# Fitting a minibinder to Methyltransferase type 12

The starting design is a 64-residue minibinder that lays its N-terminal loop and second helix against Methyltransferase type 12.

Target: MITPDTKDWTWVLRARCPECGFDSRAIESGTVPALLRDNAAAWRSLLAEGEATRPRRRPDAWSTLEYACHVRDACRVYDERLTRMLTEDGPSYPNWDQDRTAEEDRYSEQDPARVATELVQAAERLAAHFERVSGEQWQRTGSRSDGAQFTVDSFARYFIHDPVHHLYDVTGNRAV

Starting design: VFNDDGFEAYDLDDDSDLDDPDYAAHAYHRLLEYVERRGAASASPAQLAYFERVRAAYRRHNQQ

Modelled complex:
């Protein structure tokens, strides 16, 4: 059984992540598309290892393949949330149960090559979407059902931590 | 978690972020997982002292 992560990561907007080194306070939201594309390319490169990405190194931690599925799905969830923040006034969106999704969608059974294609596509869709954000749109708001509050600006800086952190989870390489 | 840095990820001399309840909860659970996996004997006295401060911060934030 995998050990669940903490449920609330919004503290990364207020402090450097001690593990991956990511500091959202040092990130300009306009740079997120480039960071996301670079990150997705790194995941594609990792997934080129094929079946070697499937085994968990420990029973309580996801494999490289499972983390990649998660990053793909995070891009999809956040693209949907971004759409809502840009088209609705102050939407409230549900928490995403990432552990349940991983089990229900059988992450460990997915094809690494297909996951690589899907991850790169999802990341590109979200990156392009962020590139279309301009002017006062950055100040549009949204909230997660647990009470976390975002502007599009803080949402972008919060989001990019996830794929960066999980790249650290599988490689040991820290963000700059 | 592929990477197993444990205490090496944390600055043992800087408790300032422990005032944040969510940071403290994260730090506590990560270090507890590490200690349980590796055993307390694998940690230095300074690392164990830091862990106790993290645990205390976590407990303070979670008092009813």

On helix 2, binder Y23 and H26 cover a patch formed by target W9, W11, A15 and P18, while binder R30 pairs with target E19. In the loop, binder F2 and N3 lie around target Y168 to G172. Every structure and effect here comes from comparing computed predictions, and none is measured.

## Trial 1: D22G

Binder D22, on helix 2, touches target W11 and pairs with R14, but sits near the like charge of target D8. Would D22G make binding worse or better?

Better, by prediction, and it becomes the current lead. Glycine only grazes W11, while binder A25 and Y58 gain contact with target D5, and binder H29 with target T6. Removing the repulsion and bulk may let the helix settle closer.

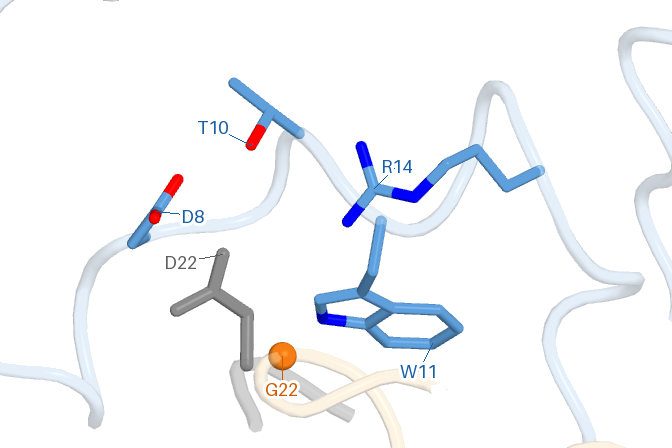
D22G near target D8, W11 and R14, with the old side chain gray, the new one orange and target residues blue. Each close-up shows one of several predicted models, with close polar atoms joined by dashes; the text counts only contacts that most of the models share.

## Trial 2: F2Y

Binder F2 rests on target D169. Does F2Y, which adds a hydroxyl, make a better or a worse binder?

Neither; predicted binding stays comparable, and the current lead stands. Tyrosine keeps the same contact, and binder Y58 loses its hydrogen bond to target D5 at no evident cost.

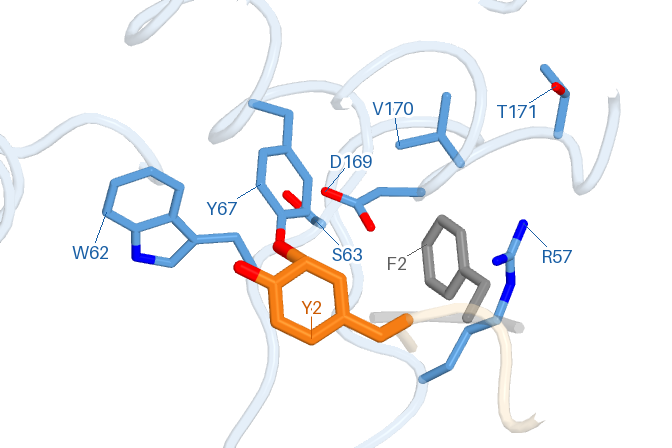
F2Y beside target R57, D169 and V170.

## Trial 3: F2Y/D5A/H26F/N62Q

Binder F2 touches target D169, and the binder's D5 bonds to target Y168 and R174. Binder H26 lies on target W9 and W11 and hydrogen-bonds to E19, while binder N62, on helix 3, grazes target D5. How does F2Y/D5A/H26F/N62Q change binding?

It boosts predicted binding, and all four substitutions enter the current lead. Binder F26 covers target W9, W11, P18 and E19, and binder Y2 hydrogen-bonds to target R57 and the D169 backbone. Binder A5 and Q62 make little contact. Phenylalanine may suit the nonpolar patch enough to offset lost polar bonds, but no substitution can take sole credit.

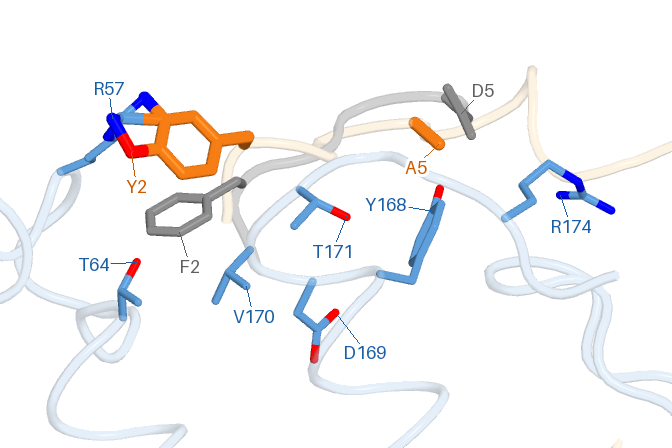
F2Y and D5A near target R57, Y168, D169 and R174.

## Trial 4: G22P

Binder G22 just brushes target W11 and R14. Is G22P an improvement?

No, a predicted regression. Proline meets target D8 and W11, while the binder's N-terminus loses contacts with target R58, D169 and V170. The rigid ring may alter how the helix sits.

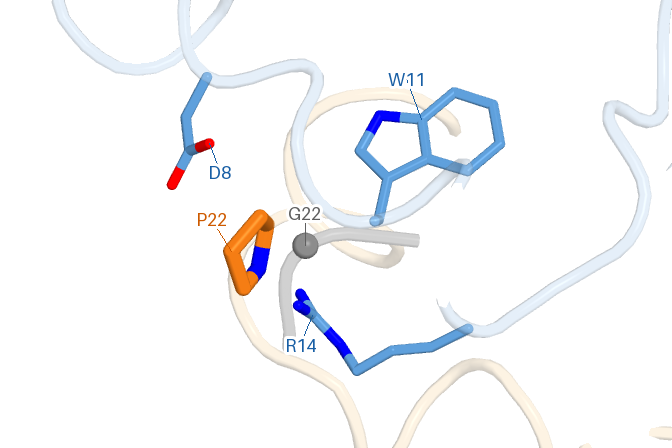
G22P beside target D8, W11 and R14.

## Trial 5: R30K

Binder R30, on helix 2, forms a salt bridge with target E19. Would R30K, which keeps the charge, make binding worse or better?

Worse, as modelled. Lysine touches E19 without the salt bridge, suggesting that arginine's reach and broad charged tip matter.

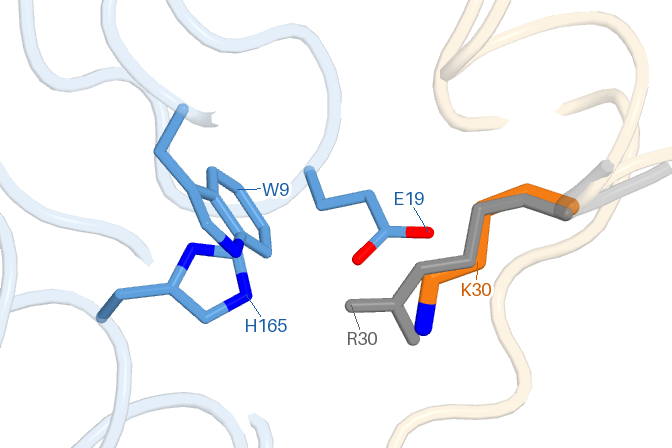
R30K near target W9, E19 and H165.

## Trial 6: V1F/Y2G/D17N/D20N

Binder V1 contacts target R58, A61 and Y67, and binder Y2 contacts target R57, D169 and V170. Binder D17, on helix 1, grazes target A15, and binder D20, in the next loop, pairs with target R14. Does V1F/Y2G/D17N/D20N give a better or a worse binder?

A worse binder, by prediction. Binder F1 and G2 meet target Y67, with the new ring also on target W62, and neutral N20 in the binder loses the salt bridge. That loss is a plausible cause, though it is not isolated.

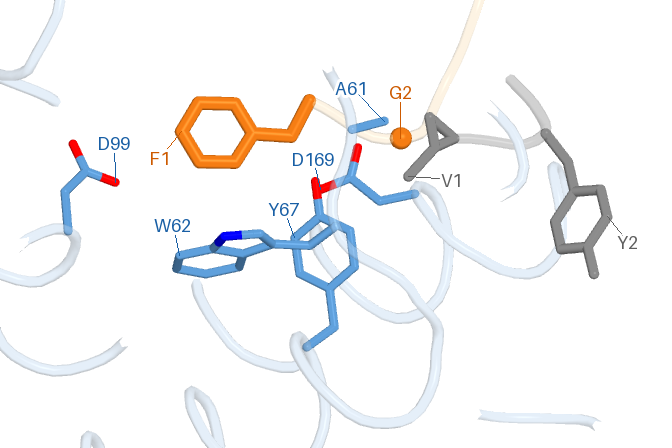
V1F and Y2G near target W62 and Y67, with the old binder laid onto the new pose.

## Trial 7: G22A/A25M/R37K/Q62F

Along binder helix 2, G22 skims target W11 and R14, A25 rests on target D5, and R37 faces the like charge of target R58. Binder Q62 grazes target D5. What does G22A/A25M/R37K/Q62F do to binding?

It sharply erodes predicted binding. Binder A22 touches target W11 and binder M25 touches target D5, against which binder Y58 stops packing. The binder's K37 still faces a like charge, and its F62 finds no stable partner. Added bulk at 22 and 25 may hold the helix away.

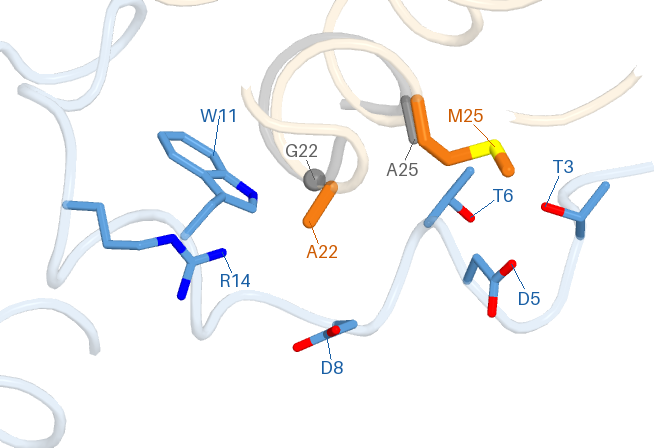
G22A and A25M near target D5, T6 and W11.

## Trial 8: A9S

Binder A9, in the loop, lies against target P18 and E19. Does A9S improve binding?

No; computed binding is neither better nor worse, so alanine stays. Serine keeps only the E19 contact, and its hydroxyl appears to add nothing.

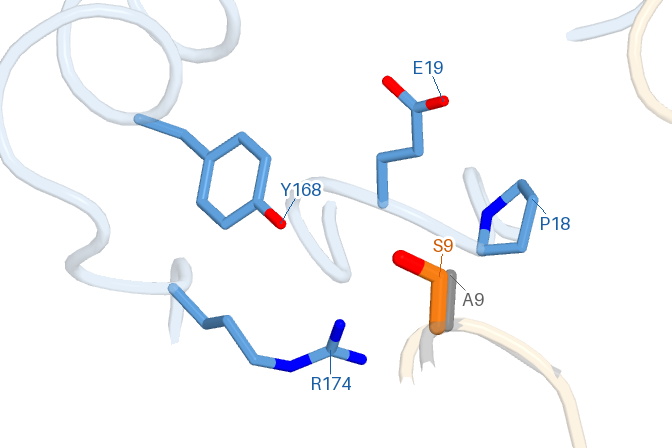
A9S beside target P18 and E19.

## Trial 9: Y2T/N3R/Y10F/F26H

Binder Y2 and N3 hydrogen-bond to target R57 and Y168 respectively, binder Y10 touches target P18, and binder F26 covers the tryptophan patch. Would Y2T/N3R/Y10F/F26H make binding worse or better?

Worse, the prediction says. Binder T2 and R3 lose those hydrogen bonds, while binder F10 keeps its contact. Binder H26 still covers the patch and bonds to target E19. A looser loop or a more polar ring could each be responsible.

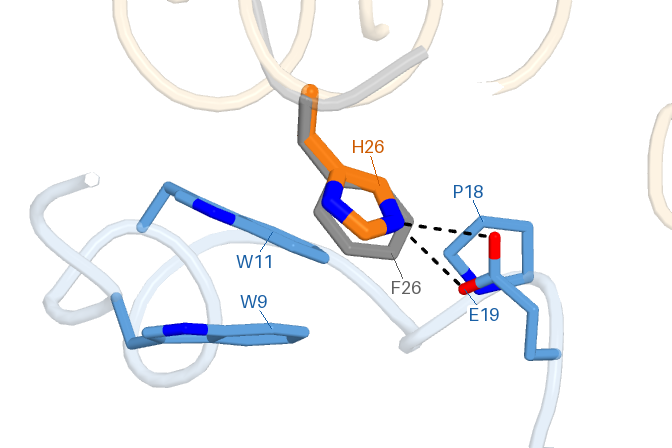
F26H among target W9, W11, P18 and E19.

## Trial 10: Y2E

Binder Y2 touches target V170 and bonds to R57 and the D169 backbone. Does Y2E make a better or a worse binder?

Neither; it is expected to bind comparably and is not kept. Glutamate trades those contacts for a salt bridge with target R58, which may compensate.

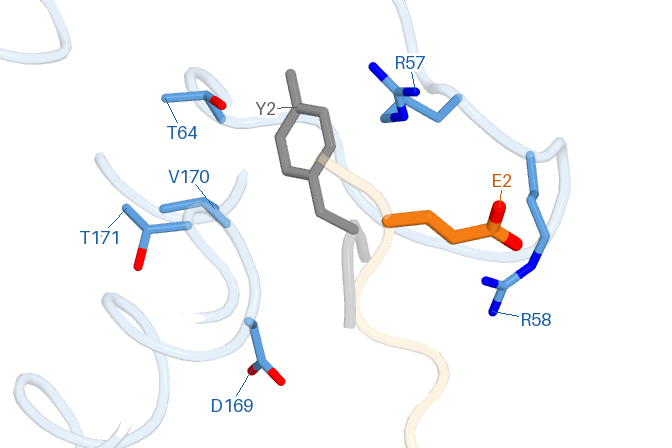
Y2E near target R57, R58 and D169.

## Trial 11: Y58P

Binder Y58, on helix 3, leans on target D5 and hydrogen-bonds to it. How does Y58P change binding?

It erodes predicted binding. Proline makes no lasting contact, and binder A25 and H29 also lose their hold on target D5. Besides removing the ring, proline probably disturbs the helix.

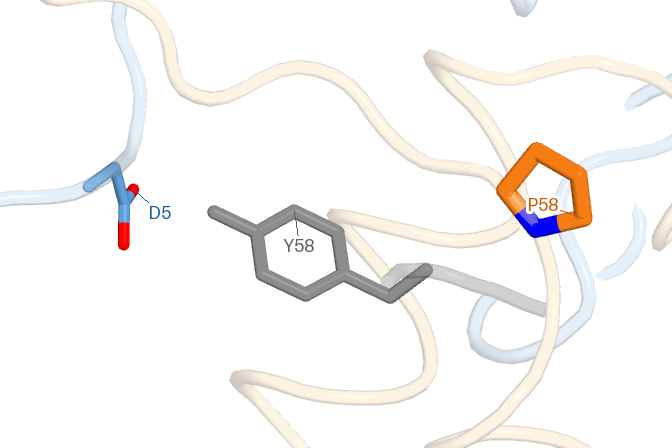
Y58P with target D5.

## Trial 12: Y2R/Y10V/A25R/F26I

Binder Y2, Y10 and A25 touch target R57, P18 and D5 respectively, and binder F26 lies on the tryptophans. Is Y2R/Y10V/A25R/F26I an improvement?

No, a large predicted regression. The binder cannot be placed reliably, so no contacts explain it. Losing aromatic rings while crowding position 25 is one possibility.

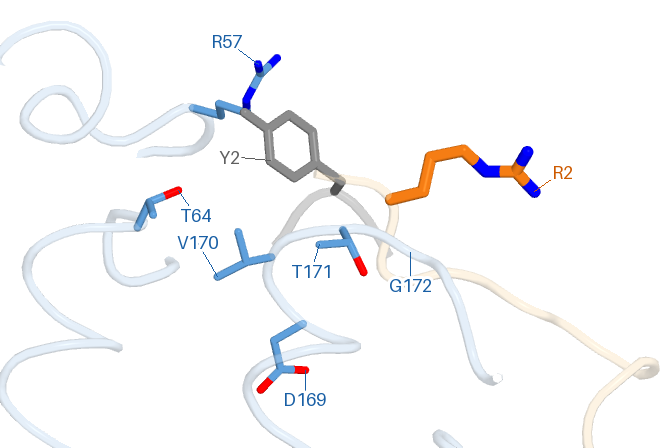
Y2R with target R57, D169 and V170.

## Trial 13: Y2T

Binder Y2 spreads its ring over target R57 and V170. Would Y2T alone make binding worse or better?

Neither, as computed, and tyrosine stays. Threonine keeps the backbone bond to target D169, so the ring seems dispensable. This suggests that the decline in trial 9 involves the other substitutions.

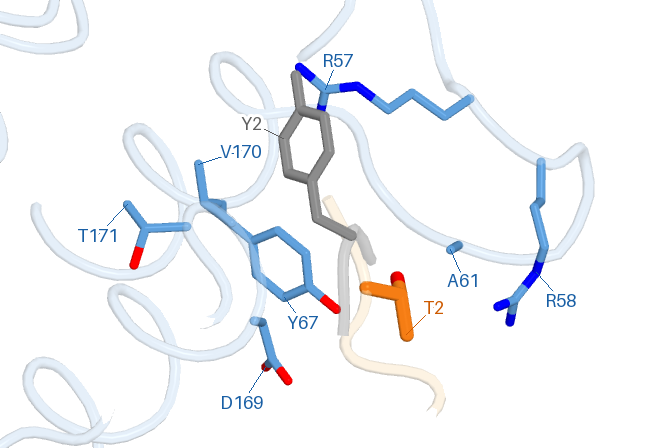
Y2T near target R57, D169 and V170.

## Trial 14: A25Y

Binder A25 sets its methyl group against target D5. Does A25Y give a better or a worse binder?

A worse binder, by prediction. Tyrosine reaches target D5 and T6, but binder H29 and Y58 lose their hydrogen bonds to that aspartate. The large ring apparently displaces its neighbours.

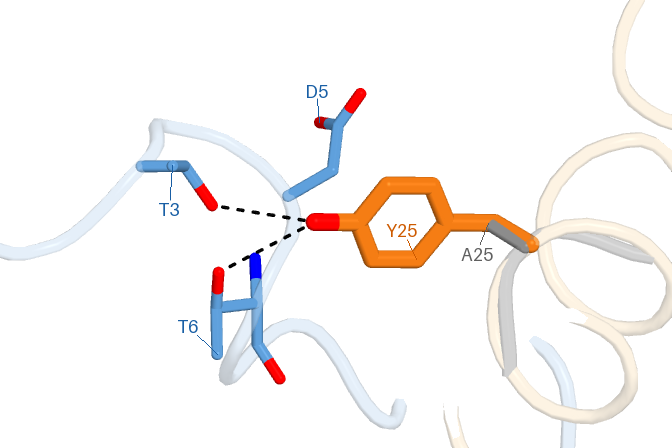
A25Y beside target T3, D5 and T6.

## Trial 15: Y2M/A25L/F26P/R37M

Binder Y2 meets target R57, while on binder helix 2, A25 touches target D5, F26 covers the tryptophans and R37 faces target R58. What does Y2M/A25L/F26P/R37M do to binding?

It severely erodes predicted binding, leaving the binder's position too uncertain to read contacts. Proline within helix 2 is a likely suspect, though bulk at 25 could contribute.

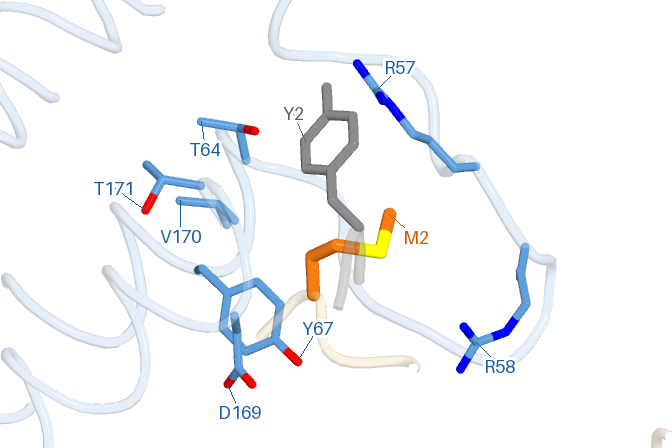
Y2M near target R57, D169 and V170, with the variant laid onto the earlier design's pose.

## Trial 16: A9G

Binder A9 touches target P18 and E19. Does A9G, which removes its methyl group, improve binding?

Yes, a predicted improvement, and it becomes the current lead. The glycine backbone hydrogen-bonds to target R16, although binder V1 and Y2 lose their backbone bonds to the target. Glycine's flexibility may permit a loop shape that alanine and serine resist.

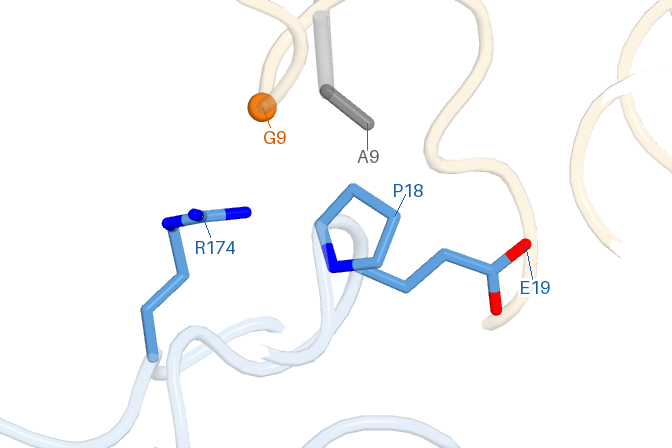
A9G near target P18, E19 and R174.

## Trial 17: A5G

Binder A5, in the same loop, hardly reaches target Y168. Would A5G make binding worse or better?

Neither, as modelled, so alanine stays. Glycine also just skims Y168, and binder Y2 loses its packing against target D169. The methyl group seems to matter little.

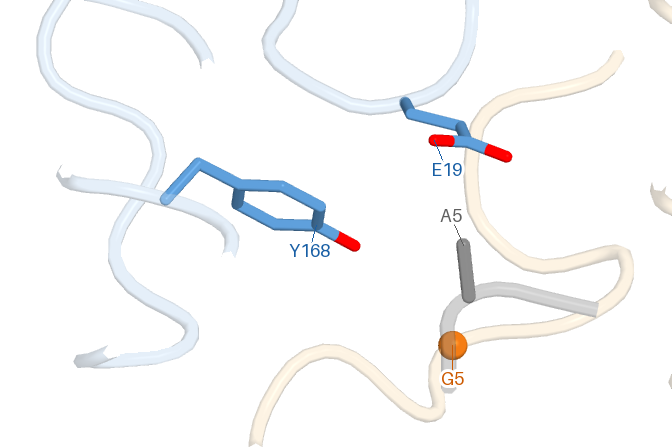
A5G with target E19 and Y168.

## The resulting design

The best design comes from trial 16 and carries F2Y/D5A/A9G/D22G/H26F/N62Q. It is predicted to bind far better than the start, with a confidently modelled interface.

Final design: VYNDAGFEGYDLDDDSDLDDPGYAAFAYHRLLEYVERRGAASASPAQLAYFERVRAAYRRHQQQ

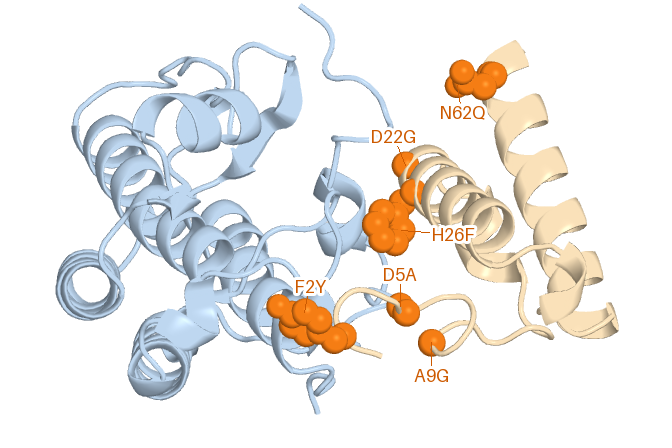
The final complex, with the target pale blue, the binder pale orange and side chains that differ from the start as orange spheres.

## What this target wants

The predictions favor aromatic binder residues, Y10, Y23 and F26, over the patch around target W9, W11 and P18, though none is tested alone. Salt bridges flank this core: binder 30 meets target E19, where arginine outperforms lysine, and binder D20 meets target R14. Binder H29 and Y58 supply hydrogen bonds to target D5.

They also favor small residues in the binder, with glycine at 9 for a backbone bond to target R16, glycine at 22 beside target W11, and alanine at 25 against target D5. Binder position 2 accepts aromatic, acidic and small polar side chains. The changes to avoid are bulk at 25 and proline at helical positions 22, 58 and probably 26.